Redesigning a minibinder against a PaaI family thioesterase

The surface this binder covers on its target, a bacterial PaaI family thioesterase, runs from a helical patch with exposed aromatic rings to a neighboring strand, with acidic side chains along the way. The binder is a helical protein of 79 residues.

Target sequence: MNRIVDAIPYARFLGVEVERSDGVLECILPFRQEIVGNPALPAVHGGVLGAFLELTALLRLIDDSGSVRVPKPITFGVDYLRSAGPSTTRARAEIFKLGRRIANVRVVAWQDDRNRPVVAGNGKFLLS

Starting binder sequence: SRVERLLRYLMLPVPYLEAVLENGGSVRSPMFRHAFSMARGLIERLEREARDGESRRRLARYREAFAAIEPRAAEALSQ

Structure prediction before any mutation:
């Protein structure tokens, strides 16, 4: 388990894990029906997917800054692209604008195929 | 047991929601919205399923805390 995830206790509640591959931060949401499952469908709950994208963006910004300060979301929009089945979801974030006080981040999440994402999001964060 | 597991799940959303509201955080964020929905759902399930006195006492504390959160979250969203 990566220590960076400890900066956001809600990530532990969701069971989010962090990996690094060639320096690239990747967040992992294992499927657990009771926490992340949709009660009506064999799928990941849509609200969880939104939270997962925001968490991925926050962890990416913390990793990039090297600071333990957690940015505040100003705005965060989510695009639900495909049904997310009851399996592990992975996400990566890209910082596409980094100012002194505000960062713009895009996040993409997928399950089986990175080229066919299930959700995407973008947001602005106050860096403090 | 399932009740104990559900109570453990509830231990994080409610304090998180309180912290966001106290520190002027965004109630529009997906994470806040999900935590709010999760806490409400867990409380509703636990009201039906918790039988023992210890579980009922823990639930009552979180239910009271959550009841204080709802109007604050609604007020913040209207602004």
């Amino acid at each position: 388990m990566n220590r960076i995830v400890d900066a956001i206790p809600y990530a532990r509640f969701l069971g989010v894990e962090v990996e690094r591959s060639d320096g690239v931060l990747e967040c992992i949401l294992p499927f657990r029906q009771e926490i992340v499952g949709n009660p009506a469908l064999p799928a990941v709950h849509g609200g969880v997917l939104g939270a997962f994208l925001e968490l991925t963006a926050l962890l990416r910004l913390i990793d990039d800054s090297g600071s333990v300060r957690v940015p505040k979301p100003i705005t965060f929009g989510v695009d639900y692209l495909r049904s997310a089945g009851p399996s592990t979801t992975r996400a990566r974030a890209e910082i596409f604008k980094l100012g002194r006080r505000i960062a713009n981040v895009r996040v993409v999440a997928w399950q089986d195929d990175r080229n066919r994402p299930v959700v995407a999001g973008n947001g602005k964060f106050l860096l403090s | 047991s399932r009740v104990e597991r559900l109570l453990r799940y509830l231990m994080l959303p409610v304090p998180y929601l309180e912290a966001v509201l106290e520190n002027g955080g965004s109630v529009r964020s997906p994470m806040f919205r999900h935590a709010f929905s999760m806490a409400r759902g867990l409380i509703e399930r636990l009201e039906r399923e918790a039988r023992d006195g210890e579980s009922r006492r823990r639930l009552a504390r979180y239910r009271e805390a959550f009841a204080a959160i709802e109007p604050r979250a609604a007020e913040a969203l209207s602004q």

All structures and outcomes here are computed, and none has been confirmed by experiment.

At the start, the binder's first helix lays Y9, L12 and P13 against target F13. A loop passes target P73 and leads into the second helix, where binder P30, M31 and H34 meet the target helix spanning G47 to L55. Each step changes the best design so far, and only improvements are carried forward.

Step 1. Would you expect P13D + N23D to help this binder engage the target? Result: No, the pair is predicted to hinder engagement severely. In the first helix, binder P13 rests on target F13, and binder N23 has a backbone hydrogen bond with target K72. With the aspartates, no reliable complex emerges. A negative charge against an aromatic ring is a plausible problem, though neither change is tested alone.

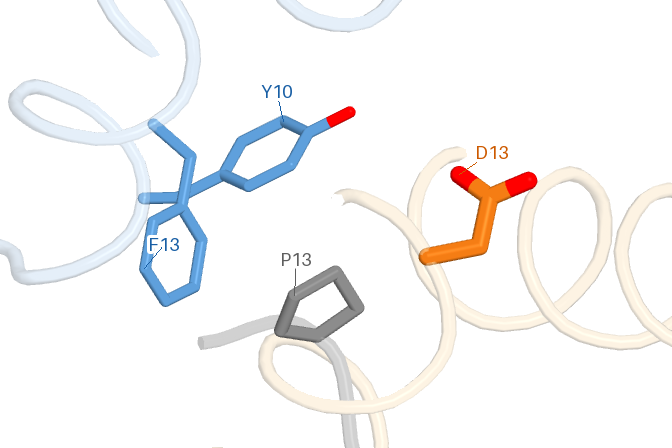
Binder P13D beside target Y10 and F13, with the old side chain in gray, the new one in orange and target residues in blue. Dashes in these pictures mark polar contacts in a single prediction; the text follows the consensus of the predictions, so the two can differ.

Step 2. Would P15L make the binder hold the target any differently from the best design so far? Result: Yes, far more weakly in the prediction. Binder P15, in the first helix, has no consistent target contact, yet the leucine variant cannot be placed with confidence. The contacts do not explain this, and the starting design stays.

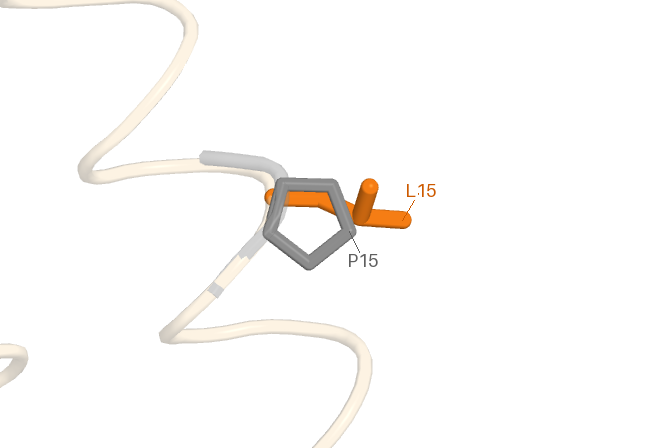
Binder P15L laid onto the earlier design's pose, with no target residue near enough to draw.

Step 3. Is binding enhanced by A35G? Result: No, predicted binding is essentially unaltered. In the second helix, glycine keeps the backbone hydrogen bond to target Y10 but gives up alanine's packing on that ring, while binder M31 gains contact with target L58. The methyl group appears dispensable, but removing it brings no gain.

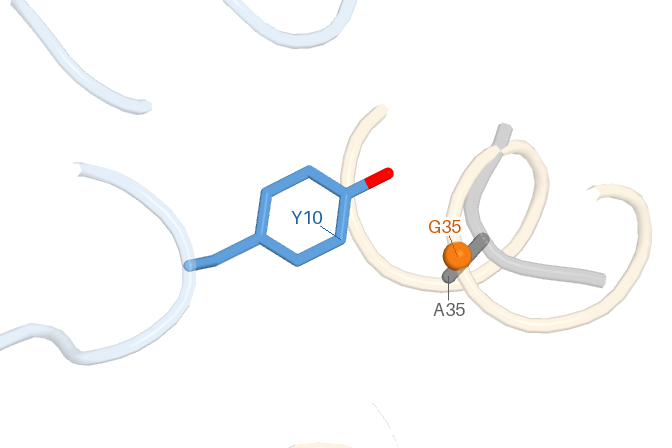
Binder A35G next to target Y10.

Step 4. True or false: relative to the best design so far, P13L + N23E would favor binding. Result: True, by a large predicted margin, and both changes are kept. Binder L13 touches target Y10 as well as F13, and binder E23 retains the backbone hydrogen bond with target K72. Elsewhere, binder M31 reaches target L58, and binder A35 loses its bond to target Y10. A leucine spanning two aromatic rings is an appealing explanation, but the credit belongs to the pair.

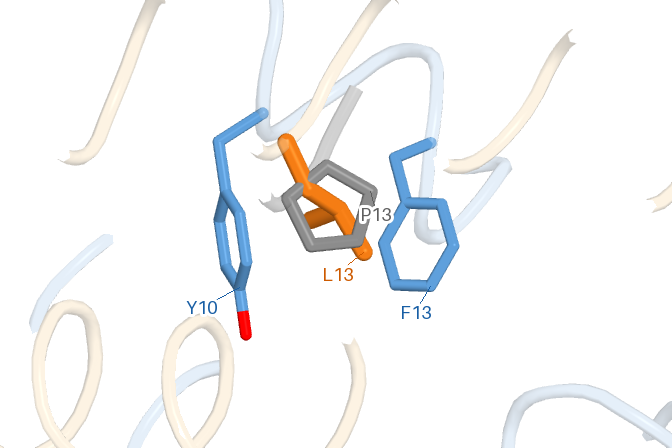
Binder P13L with target Y10 and F13.

Step 5. Would you expect S26V + H34K to help engagement? Result: No, the prediction is much poorer, with no dependable binding arrangement. Beforehand, binder S26 in the loop only grazes target P73, while binder H34 hydrogen-bonds to target Y10 and sits against G47 and V48. Lysine's charge may suit that largely nonpolar spot badly, although the valine could also disturb the loop.

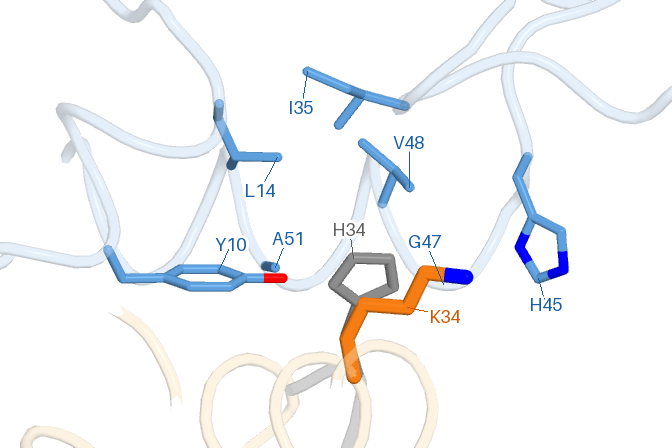
Binder H34K among target residues including Y10, G47 and V48.

Step 6. Would M31W make any difference to binding? Result: Yes, modelled binding is far weaker. Binder M31 nestles among target Y10, A51, E54, L55 and L58, and the tryptophan variant finds no convincing fit. A flexible, slender methionine can probably follow the shape of this pocket where a rigid double ring cannot.

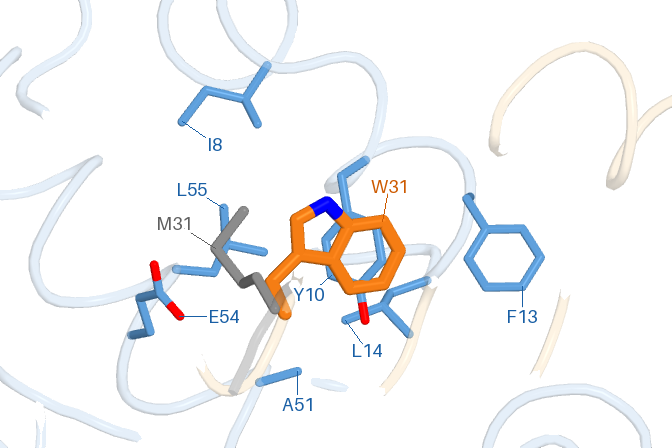
Binder M31W laid onto the earlier design's pose, near target Y10, A51, E54 and L55.

Step 7. Is binding enhanced by P30H? Result: Yes, predicted binding improves, and the change is carried forward. At the start of the second helix, proline touches target G50 and F76. Histidine keeps those and adds target A51, E54 and V78, plus a backbone hydrogen bond with E54 and a hydrogen bond to the backbone of F76. These gains seem to outweigh losses elsewhere, including the bond from binder S29 to target E54.

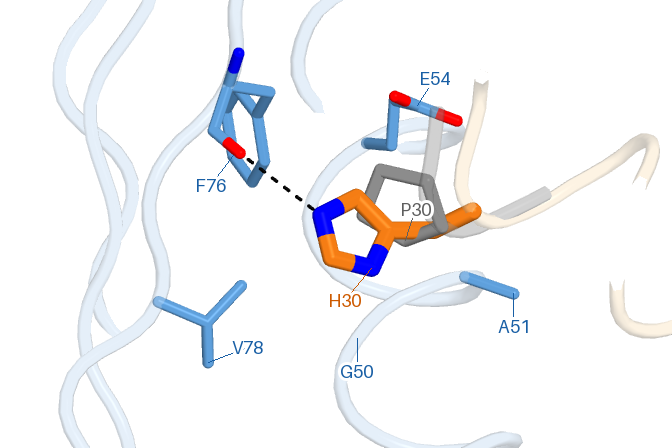
Binder P30H with target G50, A51, E54, F76 and V78.

Step 8. True or false: Y9V would favor binding. Result: False; it is predicted to disfavor binding. Binder Y9 lies against target F13, E34 and I35 and hydrogen-bonds to E34, whereas valine reaches only F13. A salt bridge from binder R45 to target E34 also disappears. Tyrosine's length and hydroxyl likely let it serve both the greasy and acidic parts of this patch.

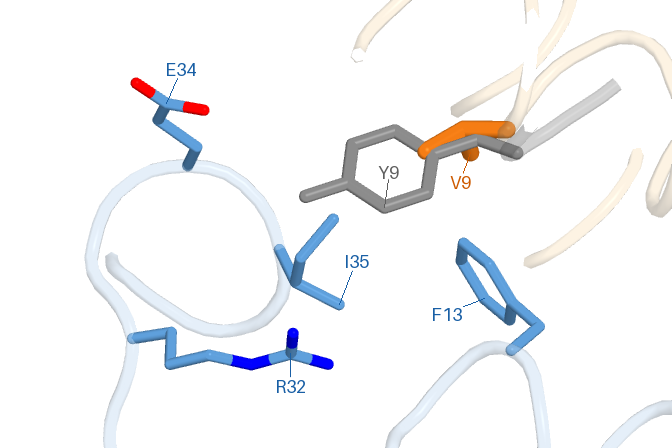
Binder Y9V with target F13, R32, E34 and I35.

Step 9. Would you expect Y9H + H34W to help engagement? Result: No, it should hinder it greatly, and the prediction settles on no trustworthy complex. The pair replaces the binder side chains that hydrogen-bond to target E34 and Y10, respectively. Tryptophan may be too bulky beside target V48, and histidine may fall short of tyrosine's reach, but their effects cannot be separated.

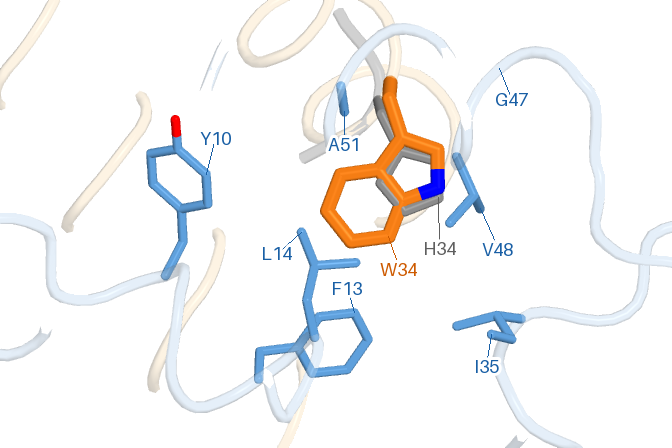
Binder H34W among target residues including Y10, F13, G47 and V48.

Step 10. Would G24E + S29K, both in the loop, alter binding? Result: Yes, computed binding is much weaker. Binder G24 only brushes target K72, and its replacement forms a backbone hydrogen bond there as binder E23 loses its own. Binder K29 trades serine's contact with target P73 for a backbone bond to target E54. Binder M38 gains target I35, but binder R45 loses its salt bridge. The loop may be sitting less favorably, though these exchanges hardly explain so large a drop.

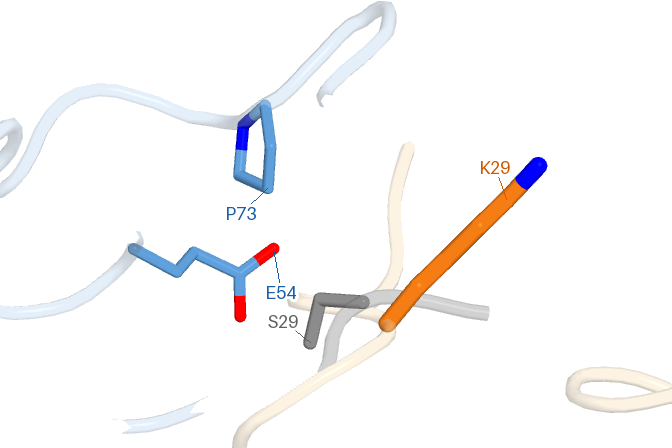
Binder S29K with target E54 and P73.

Step 11. Is binding enhanced by R5S + L6P? Result: No, it is essentially unaltered in the prediction. Early in the first helix, binder R5 forms a salt bridge with target E34, which binder L6 just skims. Neither replacement keeps a steady contact, suggesting that this salt bridge contributes little.

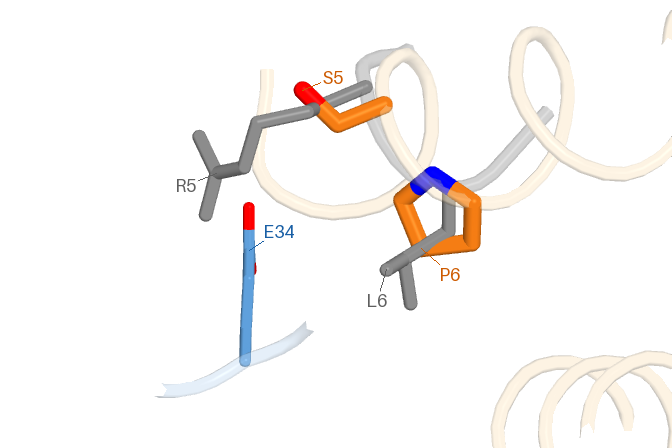
Binder R5S + L6P near target E34.

Step 12. True or false: L12A + H34S would favor binding. Result: False; predicted binding is about the same. Binder A12 keeps leucine's contact with target F13 but loses target R12. Binder S34 still hydrogen-bonds to target Y10, and leans on that ring instead of target V48. Other contacts grow around target Y10 and thin out around K72 and P73, so gains and losses may cancel.

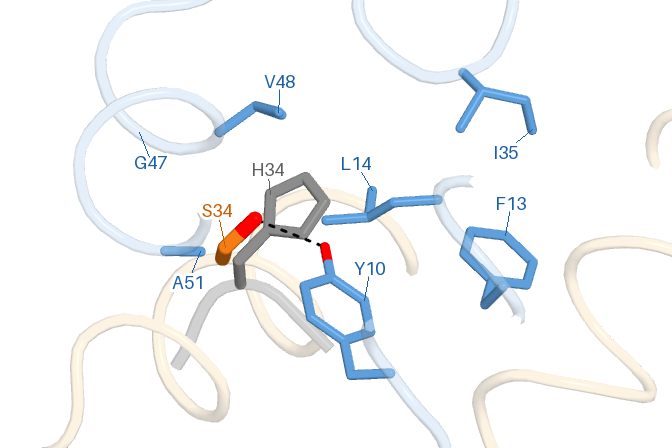
Binder H34S among target residues including Y10, G47 and V48.

Step 13. Would you expect M11R + S26N to help engagement? Result: Yes, it is predicted to help, and both changes join the best design so far. Binder position 11, in the first helix, has no lasting target contact before or after. In the loop, where serine scarcely reaches target P73, binder N26 hydrogen-bonds to the backbone of target P73 and I74. An amide suits exposed strand backbone, making this the likelier contributor, though it is not tested alone.

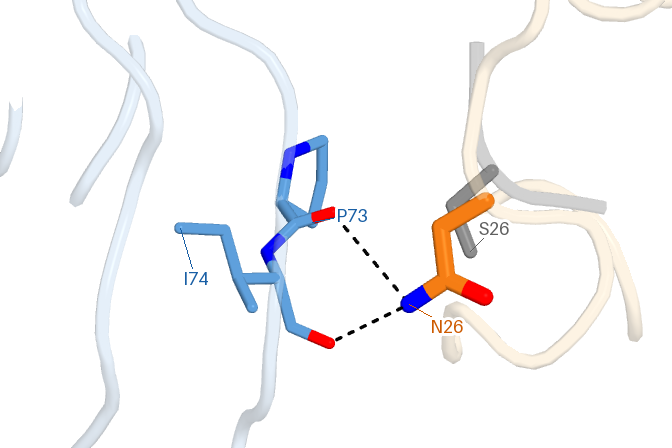
Binder S26N with target P73 and I74.

Step 14. Would R8N + P15L leave binding any different? Result: No, modelled binding is essentially the same, and the pair is not kept. Binder position 8 stays out of contact, while binder L15 now touches target P9. Binder Y9 gains a hydrogen bond to target R32 and loses packing against target E34. P15L is very costly in step 2, so its effect apparently depends on the surrounding sequence.

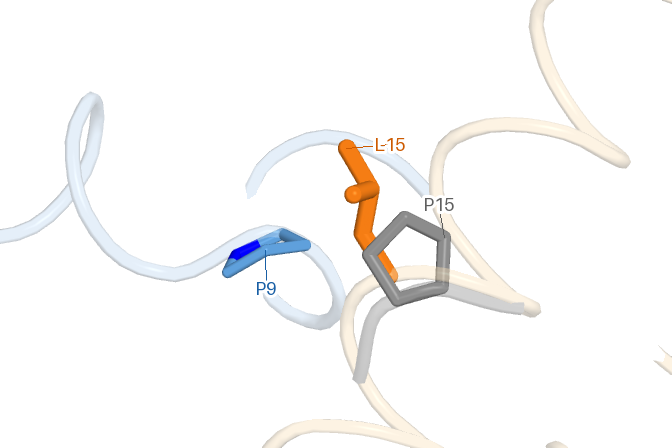
Binder P15L beside target P9.

Step 15. Is binding enhanced by Y9N + H34D? Result: No, predicted binding is diminished. Binder N9 retains only target F13, losing E34 and I35. Binder D34 preserves the hydrogen bond to target Y10 and the contact with V48, adding packing against Y10, G47 and A51. The losses at binder position 9 echo step 8, although tucking an aspartate among nonpolar residues could carry its own cost.

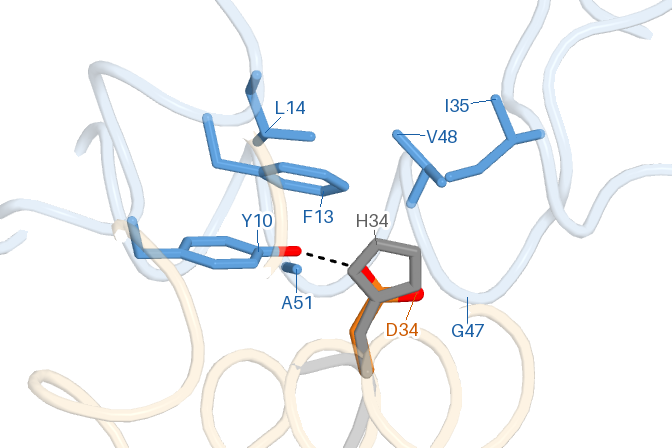
Binder H34D among target residues including Y10, G47, V48 and A51.

Step 16. True or false: L42F would favor binding. Result: False; binding is expected to be unaffected. Binder L42, in the second helix, makes no regular contact, while phenylalanine reaches target F13. Several binder side chains already surround that ring, so another may have little to add.

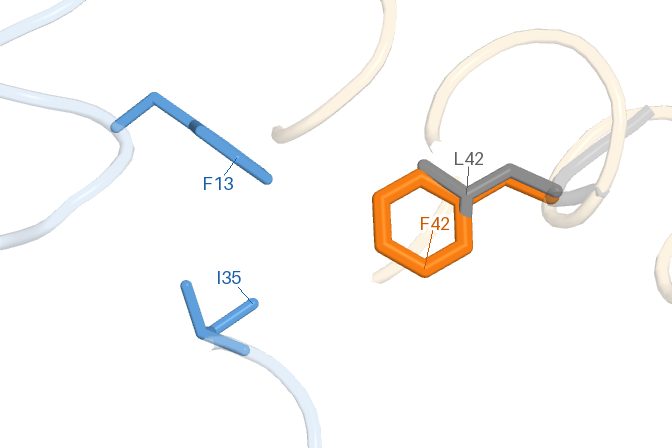
Binder L42F with target F13 and I35.

Step 17. Would you expect M31Q + R45L to help engagement? Result: No, predicted engagement falls sharply. Binder Q31 adds a hydrogen bond to target E54 but loses methionine's packing with target A51, E54 and L58. Farther along the second helix, binder L45 gives up arginine's now marginal contact with target E34, and binder Y9 loses its hydrogen bond there too. A polar amide probably fills the pocket poorly, though R45L may share the blame.

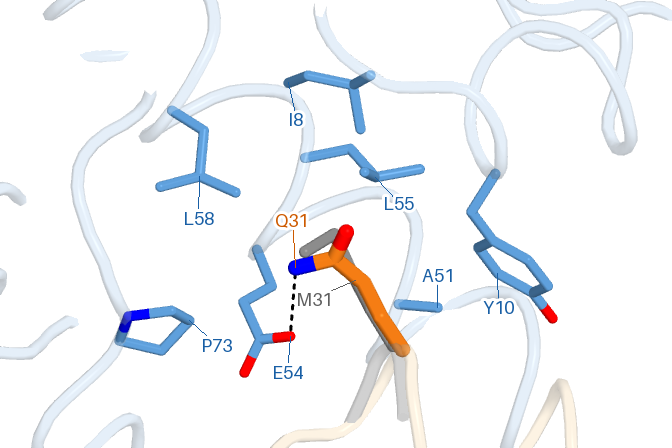
Binder M31Q among target residues including Y10, A51, E54, L55 and L58.

Step 18. Would M31Y change how strongly the binder holds on? Result: Yes, it is predicted to bind far more weakly. Methionine's fit between target Y10 and the helix carrying target L55 gives way to a complex too uncertain to interpret. As with tryptophan, the pocket seems unable to take a large aromatic ring.

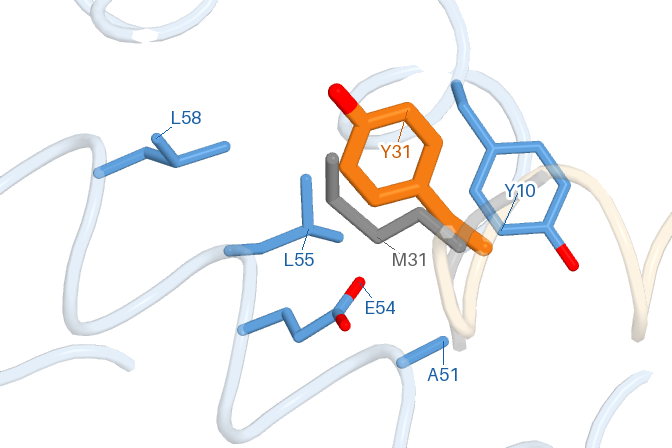
Binder M31Y with target Y10, A51, E54, L55 and L58.

Step 19. Is binding enhanced by E23Y + A35K? Result: No, computed binding is greatly diminished, and the binder has no credible placement. Beforehand, binder E23 has a backbone hydrogen bond with target K72, and binder A35 sits against target Y10. Lysine may crowd a spot where alanine and glycine both fit, or losing the negative charge near target K72 may matter.

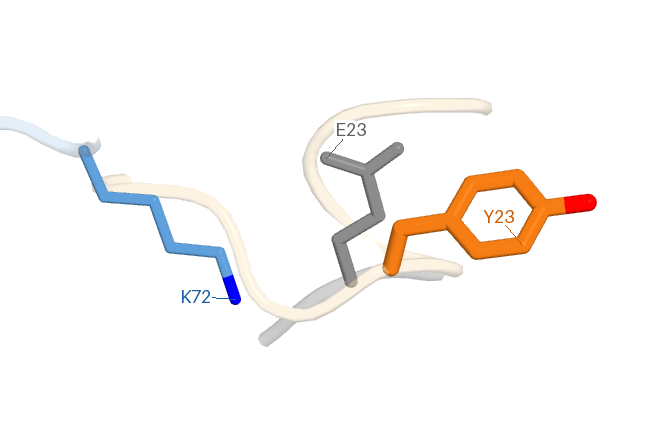
Binder E23Y laid onto the earlier design's pose, beside target K72.

The best design overall is the one from step 13, carrying M11R + P13L + N23E + S26N + P30H. It is predicted to bind far better than the starting design, with a confidently modelled interface.

Final binder sequence: SRVERLLRYLRLLVPYLEAVLEEGGNVRSHMFRHAFSMARGLIERLEREARDGESRRRLARYREAFAAIEPRAAEALSQ

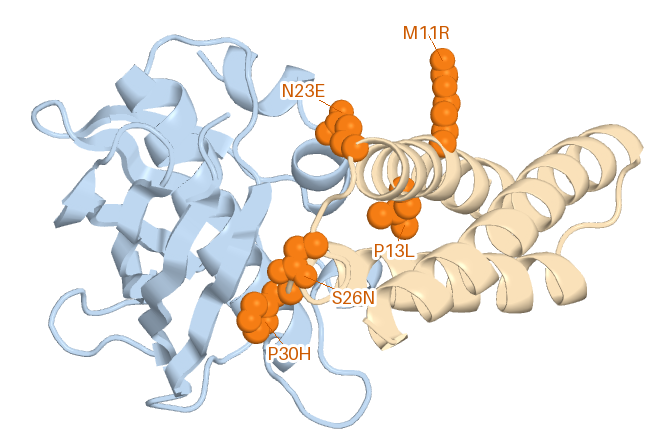
The final complex, with the target in pale blue, the binder in pale orange and side chains that differ from the start as orange spheres.

So what does this target want from a binder? Over target Y10 and F13, the predictions favor nonpolar cover, supplied by binder L12, L13 and M38, with a tyrosine at binder position 9 that also reaches target E34 and I35. In the pocket lined by target Y10, A51, E54, L55 and L58, they favor methionine at binder position 31. Along the target strand, they favor side chains that hydrogen-bond to backbone: histidine at binder position 30 and, on evidence from a paired change, asparagine at 26.

Binder position 34 seems to suit a modest, uncharged hydrogen-bonding partner for target Y10, such as histidine or serine, and binder position 35 a small residue. The predictions argue most directly against large aromatics at binder position 31 and against shortening binder Y9. Paired changes also warn against aspartate at binder position 13, glutamine at 31, charge or bulk at 34, lysine at 35, and long charged residues at 24 and 29. Extra contacts at the rim, such as that from L42F, need not bring any predicted gain.